Tuning a minibinder against a PAS domain-containing protein

The target is a PAS domain-containing protein from Paracoccaceae, possibly a single domain of it: MLRTQTMKSDILANLRQYWENLRNGRVAPYRAELDPRKFEDALEHMFILEQLNPNQLRVRLAGMSLCEMMGMEVRGMPPEAFMEASHRAAFTAHINTVLNSPAVIELELLGRGHDGQETKARMLMMPLRSDFGEVTRVLGCVVTDEKIVSSPANFSITGVKMATITESEGESRSMAAGFAEEADPYTAALPEGARLRTVETNAEVERTAPKRGHLRIVSSRD

The starting minibinder is: MSYEIFAKLSAEDMEIFKKLGITAFMSLDENGDPEFDIEINTPDGPTEHRMTLDELREFLEENR

Predicted starting complex, target first:
């Protein structure tokens, strides 16, 4: 049996893996390729954002858990409304990073219910393409360690994890540039030995400041 | 707010992150200063590197 907390962590990991498999080496999958039957455990926790123009984001779809935490139907709202006021600009900036880099972002959050209950939360955000191929959608999912029972809740950011997206053959942006599809692997041919020598020069940095035992990110919870 | 640091990377710095397959995590240390955990993909598996902001800037400069 998975414990509730472990199962919620699995929800994000499973959704991330589903997105990775679906994009199949491309920058992002199309929104239309999502099959809700393949991520049923995430459905109540997920949301879809749409960028209407560079300055305007809207929630297009939201699971019931998110709506219950906000105390309202959130479809059509600006997504920064999920955050407490002083974190809204940062949240919008991270959504734009997801779309423009593009990148996968996972936020560590503190959720606060209307009654003052606090719980840790995590939010995963991944880019999706519109029907026209533009990266103008976000697949998001937010889970809390404990259920927030007093709405409205809001969230504040306590950590940010960004993963770059590397393209592989067949669907690279070189299609847009007219190149390839080509056998040229995206960065898989990076000679890690050469980069490791650069990183090994930076390993002197690691040697001088290593928290070799435990990652600071984990320690910030401690 | 230091939580915006990844959104403020230059396009050039972001390209370095992409070339190296970096996953980066940022939080504040006990003094309120930003602290980064940088994971770099290698053929032998990911390697992890903890950096201050200044060390991250130096790392990016060295990999331009």

All structures and binding outcomes here come from computation, and none has been measured in an experiment.

The first mutant is A7M. Ala7, in the binder's first helix, rests against the target's Ala93. Predicted binding is far weaker, and the model finds no convincing placement for the binder. The spot may be too tight for methionine's long side chain.

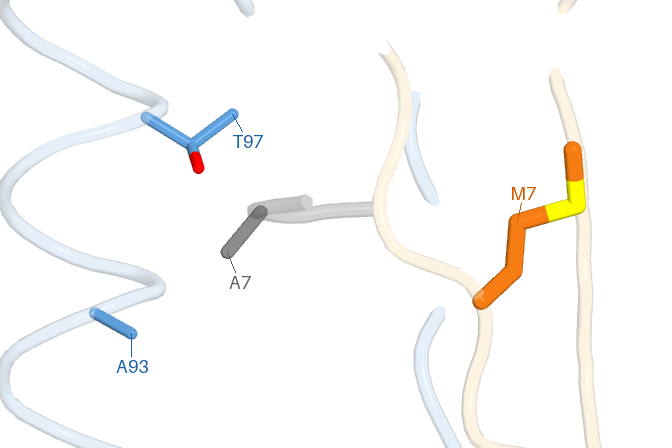
A7M overlaid on the parent pose near Ala93 and Thr97, with the old side chain gray, the new one orange and target residues blue. Only one of the repeated predictions is pictured each time, with dashes for its possible hydrogen bonds; the text goes by what most predictions agree on, which may be fewer bonds.

E55F changes a glutamate in the binder's third helix that has no consistent contact with the target. The mutant comes out far behind in the prediction, with no reliable pose. The contacts don't explain this, though replacing a charge with a greasy ring could disturb the binder itself.

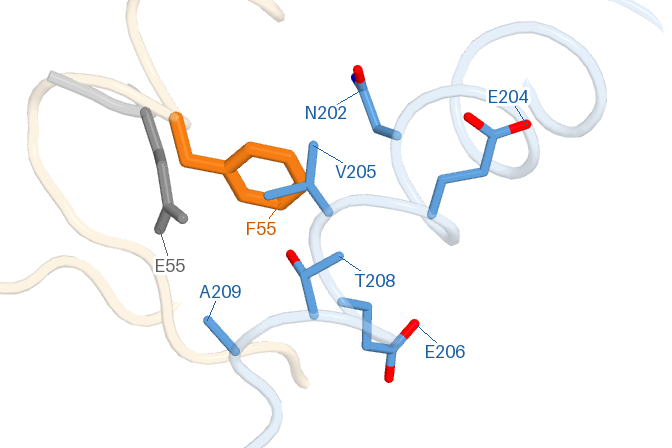
E55F overlaid on the parent pose, with the target's Glu204, Val205 and Glu206.

F25E alters the binder's first strand, where Phe25 lies against the target's Glu108, Gly159, Val160 and Lys161. By the model, this mutant is much less likely to bind. No dependable pose emerges, but a plausible cause is the new negative charge, which would sit near that of Glu108.

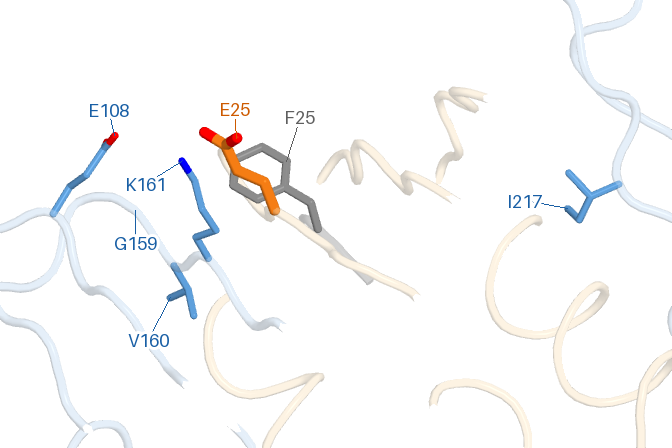
F25E with the target's Glu108, Gly159, Val160 and Lys161.

Next door is A24Y. The binder's Ala24 forms a backbone hydrogen bond with the target's Met162, helping to pair two strands. Predicted binding drops sharply, and the model cannot settle on a complex. Tyrosine has the same backbone groups to offer, so its bulk is the likely problem.

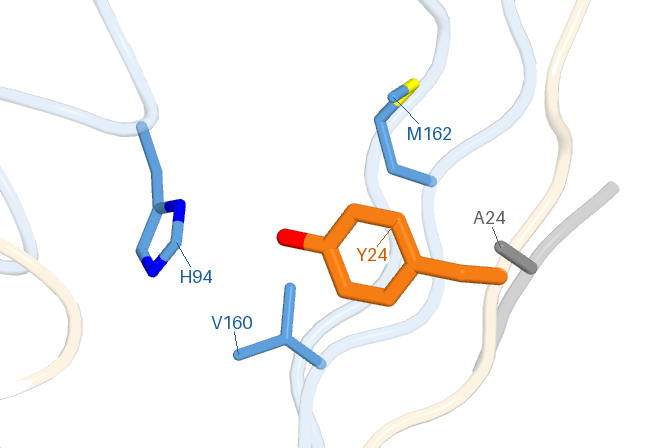
A24Y with the target's His94, Val160 and Met162.

M1N replaces the binder's first residue, which leans on the target's His87. It comes out far ahead in the prediction and becomes the parent sequence. The pose shifts, and Asn1 only grazes the target's Ser86. So light a contact hardly explains the gain, although a small polar residue may suit an exposed chain end better than methionine does.

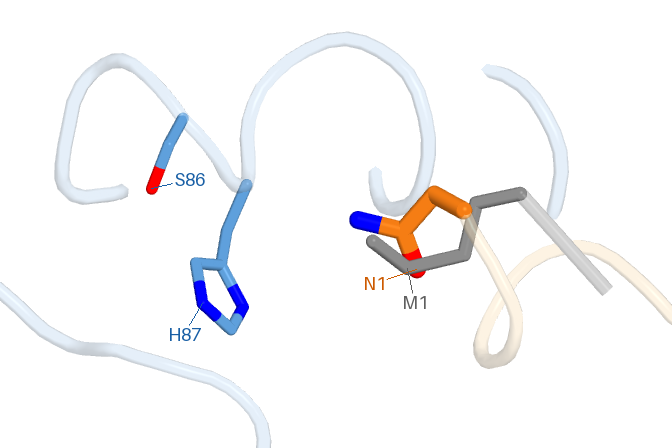
M1N with the target's Ser86 and His87.

On this new parent, A24I revisits the alanine whose backbone pairs with the target's Met162. Predicted binding is much weaker. Ile24 keeps the hydrogen bond and adds packing against Met162, but the binder moves. Its Tyr3 loses a backbone hydrogen bond to the target's His94, while its Ala7 and Met14 lose touch with Ala93 and Ser101, respectively. The larger side chain seems to gain one contact by levering the binder's helices away.

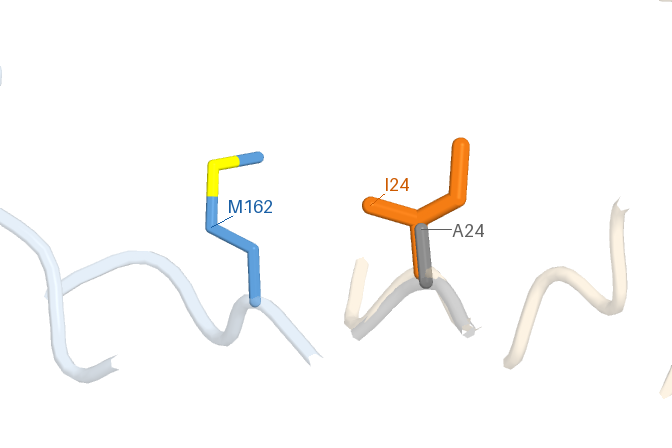
A24I with the target's Met162, the parent overlaid on the mutant's pose.

F25E now appears alongside Asn1, again replacing the ring that covers the target's Glu108 and Gly159 through Lys161. The mutant falls far behind in the prediction. The binder adopts a different pose, with Glu25 touching Lys161 but also lying close to Glu108. Repulsion between the two glutamates probably outweighs any attraction to the lysine.

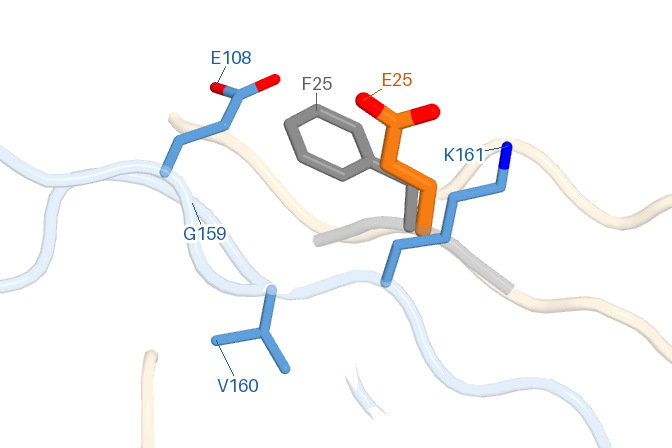
F25E in the Asn1 background, with the target's Glu108 and Gly159 through Lys161.

F6L changes a first-helix residue that contacts the target's Val160 and Met162. Predicted binding is stronger, so the parent sequence now carries M1N/F6L. Leu6 touches only Val160, but the pose adjusts and the binder's Ala7 gains contact with the target's His94. Leucine keeps the position hydrophobic, and its smaller size may let the helix sit more snugly.

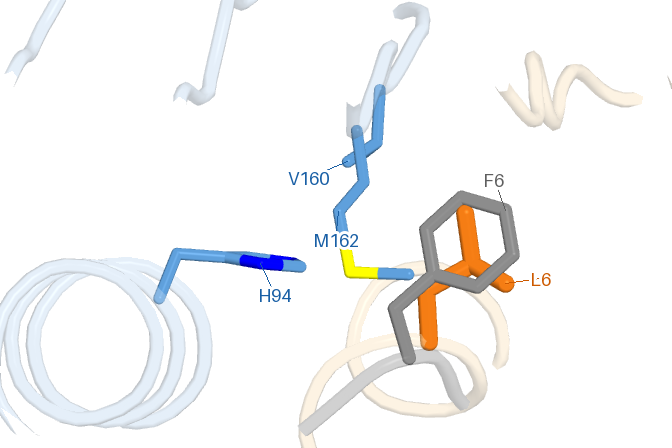
F6L with the target's His94, Val160 and Met162.

In the binder's second helix, F17N replaces a ring that presses on the target's Met162. The model rates this mutant far less likely to bind and offers no trustworthy pose. Asparagine is a short, polar partner for a methionine, so the mutation probably strips away useful hydrophobic packing.

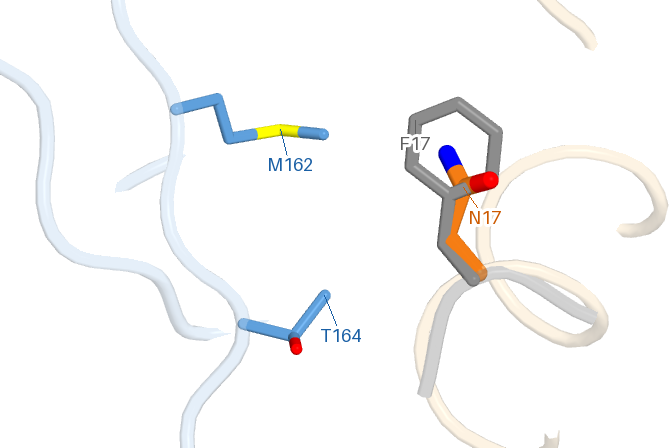
F17N overlaid on the parent pose, with the target's Met162 and Thr164.

Y3A trims the binder's Tyr3, which in the current parent touches the target's His87, Ile157, Thr158 and Val160 and hydrogen bonds to His94 through its backbone. Predicted binding is far weaker. Ala3 retains that bond but packs only against Ile157, and as the pose shifts, the binder's Met14 leaves the target's Ser101. A methyl group apparently cannot fill the space the ring occupied.

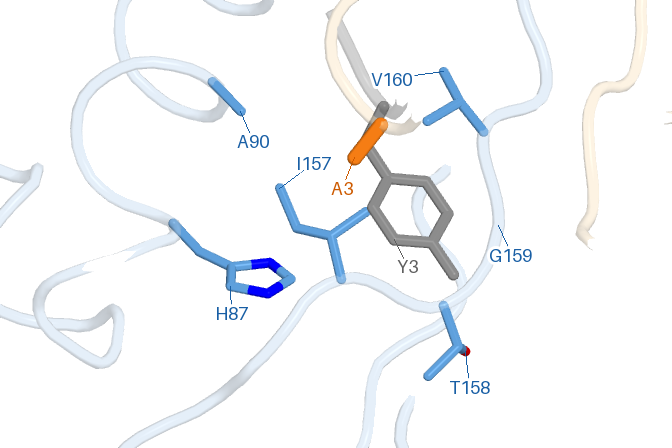
Y3A with the target's His87, Ala90 and Ile157 through Val160.

Y3F removes just the hydroxyl from the same tyrosine, whose ring lies between the target's His87 and the strand around Ile157. The prediction is essentially level, and the parent keeps Tyr3. In a shifted pose, Phe3 preserves the tyrosine's contacts and also reaches the target's Gly159. Taken with Y3A, this suggests that the ring matters and the hydroxyl adds little.

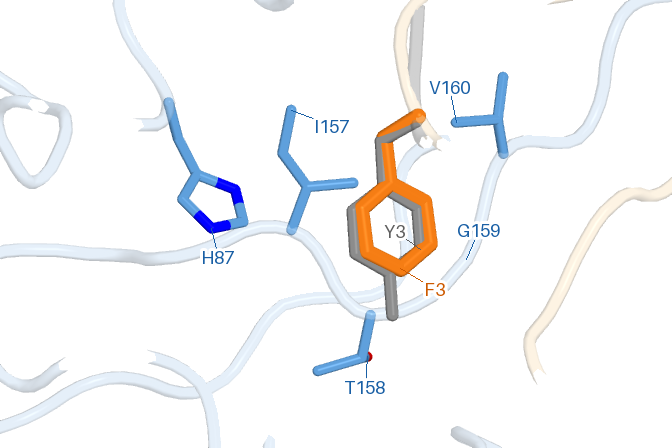
Y3F with the target's His87 and Ile157 through Val160, the parent overlaid on the mutant's pose.

F25S puts a small, neutral residue in place of the ring lying on the target's Glu108, Gly159, Val160 and Lys161. Predicted binding is about unchanged, and Phe25 stays in the parent. The pose shifts, with Ser25 merely brushing Val160 and Lys161. The ring therefore looks dispensable, which points to charge as the trouble with F25E.

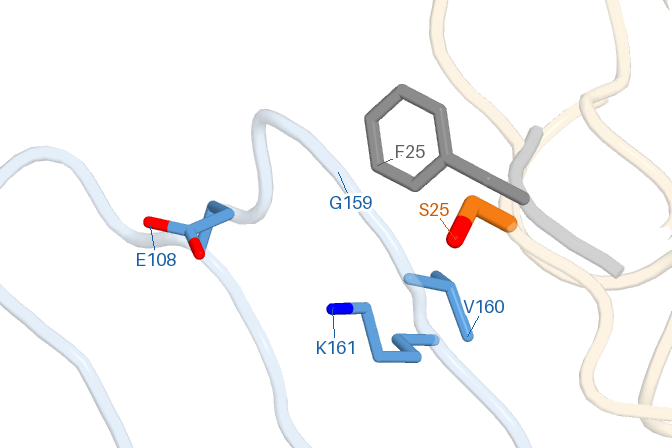
F25S with the target's Glu108 and Gly159 through Lys161.

A7G removes the methyl group that now meets the target's Ala93 and His94. This mutant comes out behind in the prediction. The binder shifts, forming hydrogen bonds from Gly7's backbone to the target's Thr97 and from Asn1 to the backbone of the target's Ser86. These evidently fail to make up for the lost packing, and glycine also tends to loosen helices. With methionine disfavored too, alanine seems the best fit.

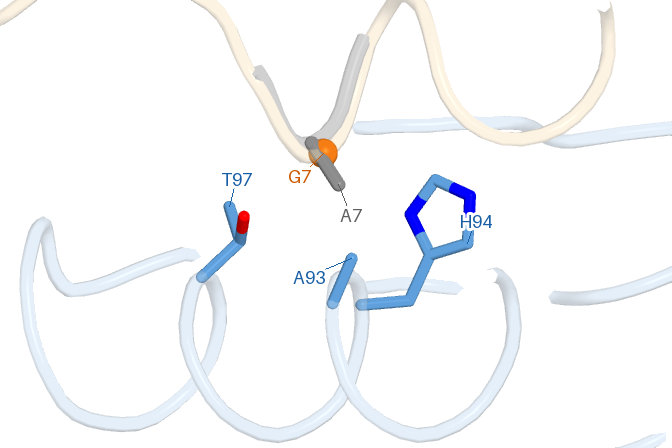
A7G with the target's Ala93, His94 and Thr97, the parent overlaid on the mutant's pose.

T23A shortens a binder strand residue that touches the target's Lys161 and Ala163. By the model, it is less likely to bind. The pose moves, and Ala23 reaches only Ala163. Threonine's branched side chain probably helps both by meeting Lys161 and by favoring a strand conformation.

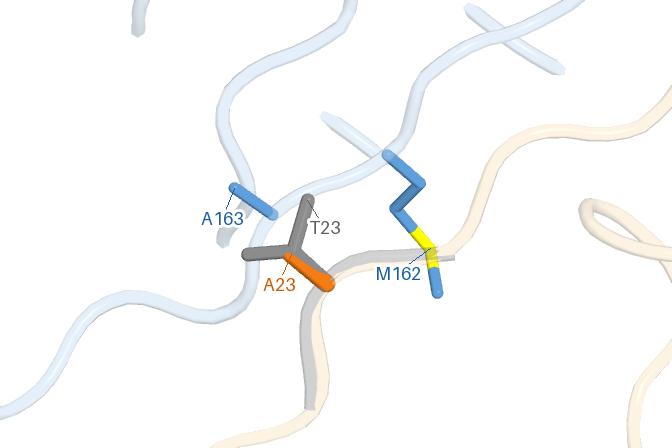
T23A with the target's Met162 and Ala163, the parent overlaid on the mutant's pose.

A24W places tryptophan at the binder position whose backbone bonds to the target's Met162. Predicted binding is far weaker, and no credible pose is found. As with tyrosine and isoleucine, there appears to be too little room for the side chain.

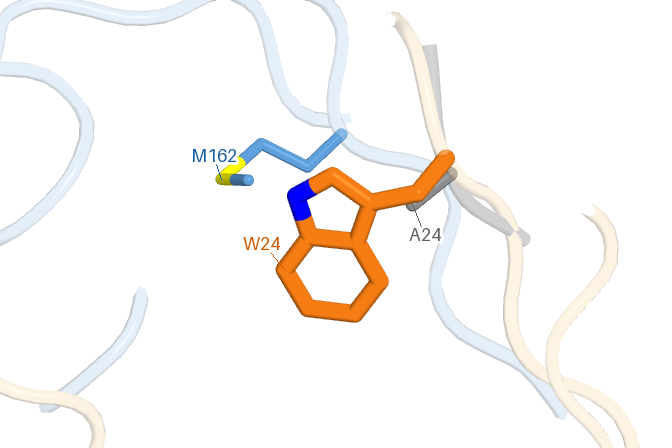
A24W overlaid on the parent pose, with the target's Met162.

The best design overall is M1N/F6L, which has a confidently modelled interface and is far ahead of the start in predicted binding: NSYEILAKLSAEDMEIFKKLGITAFMSLDENGDPEFDIEINTPDGPTEHRMTLDELREFLEENR

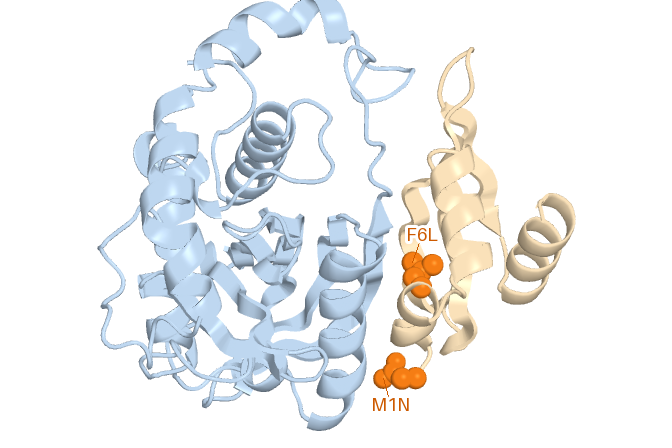
The final complex, with the target pale blue, the binder pale orange and the mutated side chains Asn1 and Leu6 as orange spheres.

For this target, the predictions favor a binder that pairs a strand with the target's strand and packs helices alongside. Backbone hydrogen bonds join binder residues 22, 24 and 26 to the target's Thr164, Met162 and Val160, respectively. Along that binder strand, the model prefers threonine at 23 and a small alanine at 24, while 25 accepts phenylalanine or serine.

In the binder's helices, the predictions favor an aromatic ring at 3, leucine at 6 against the target's Val160, alanine at 7 against Ala93 and His94, and phenylalanine at 17 against Met162. The binder's Met14 and Lys18 also make contacts around the target's Ser101, but neither was varied. At position 1, asparagine is preferred to methionine.

The changes to avoid, by the model, are extra bulk at binder positions 7 and 24, glycine at 7, small replacements for the rings at 3 and 17, and a negative charge at 25 beside the target's Glu108. Even residues outside the interface deserve care, since phenylalanine at 55 is strongly disfavored.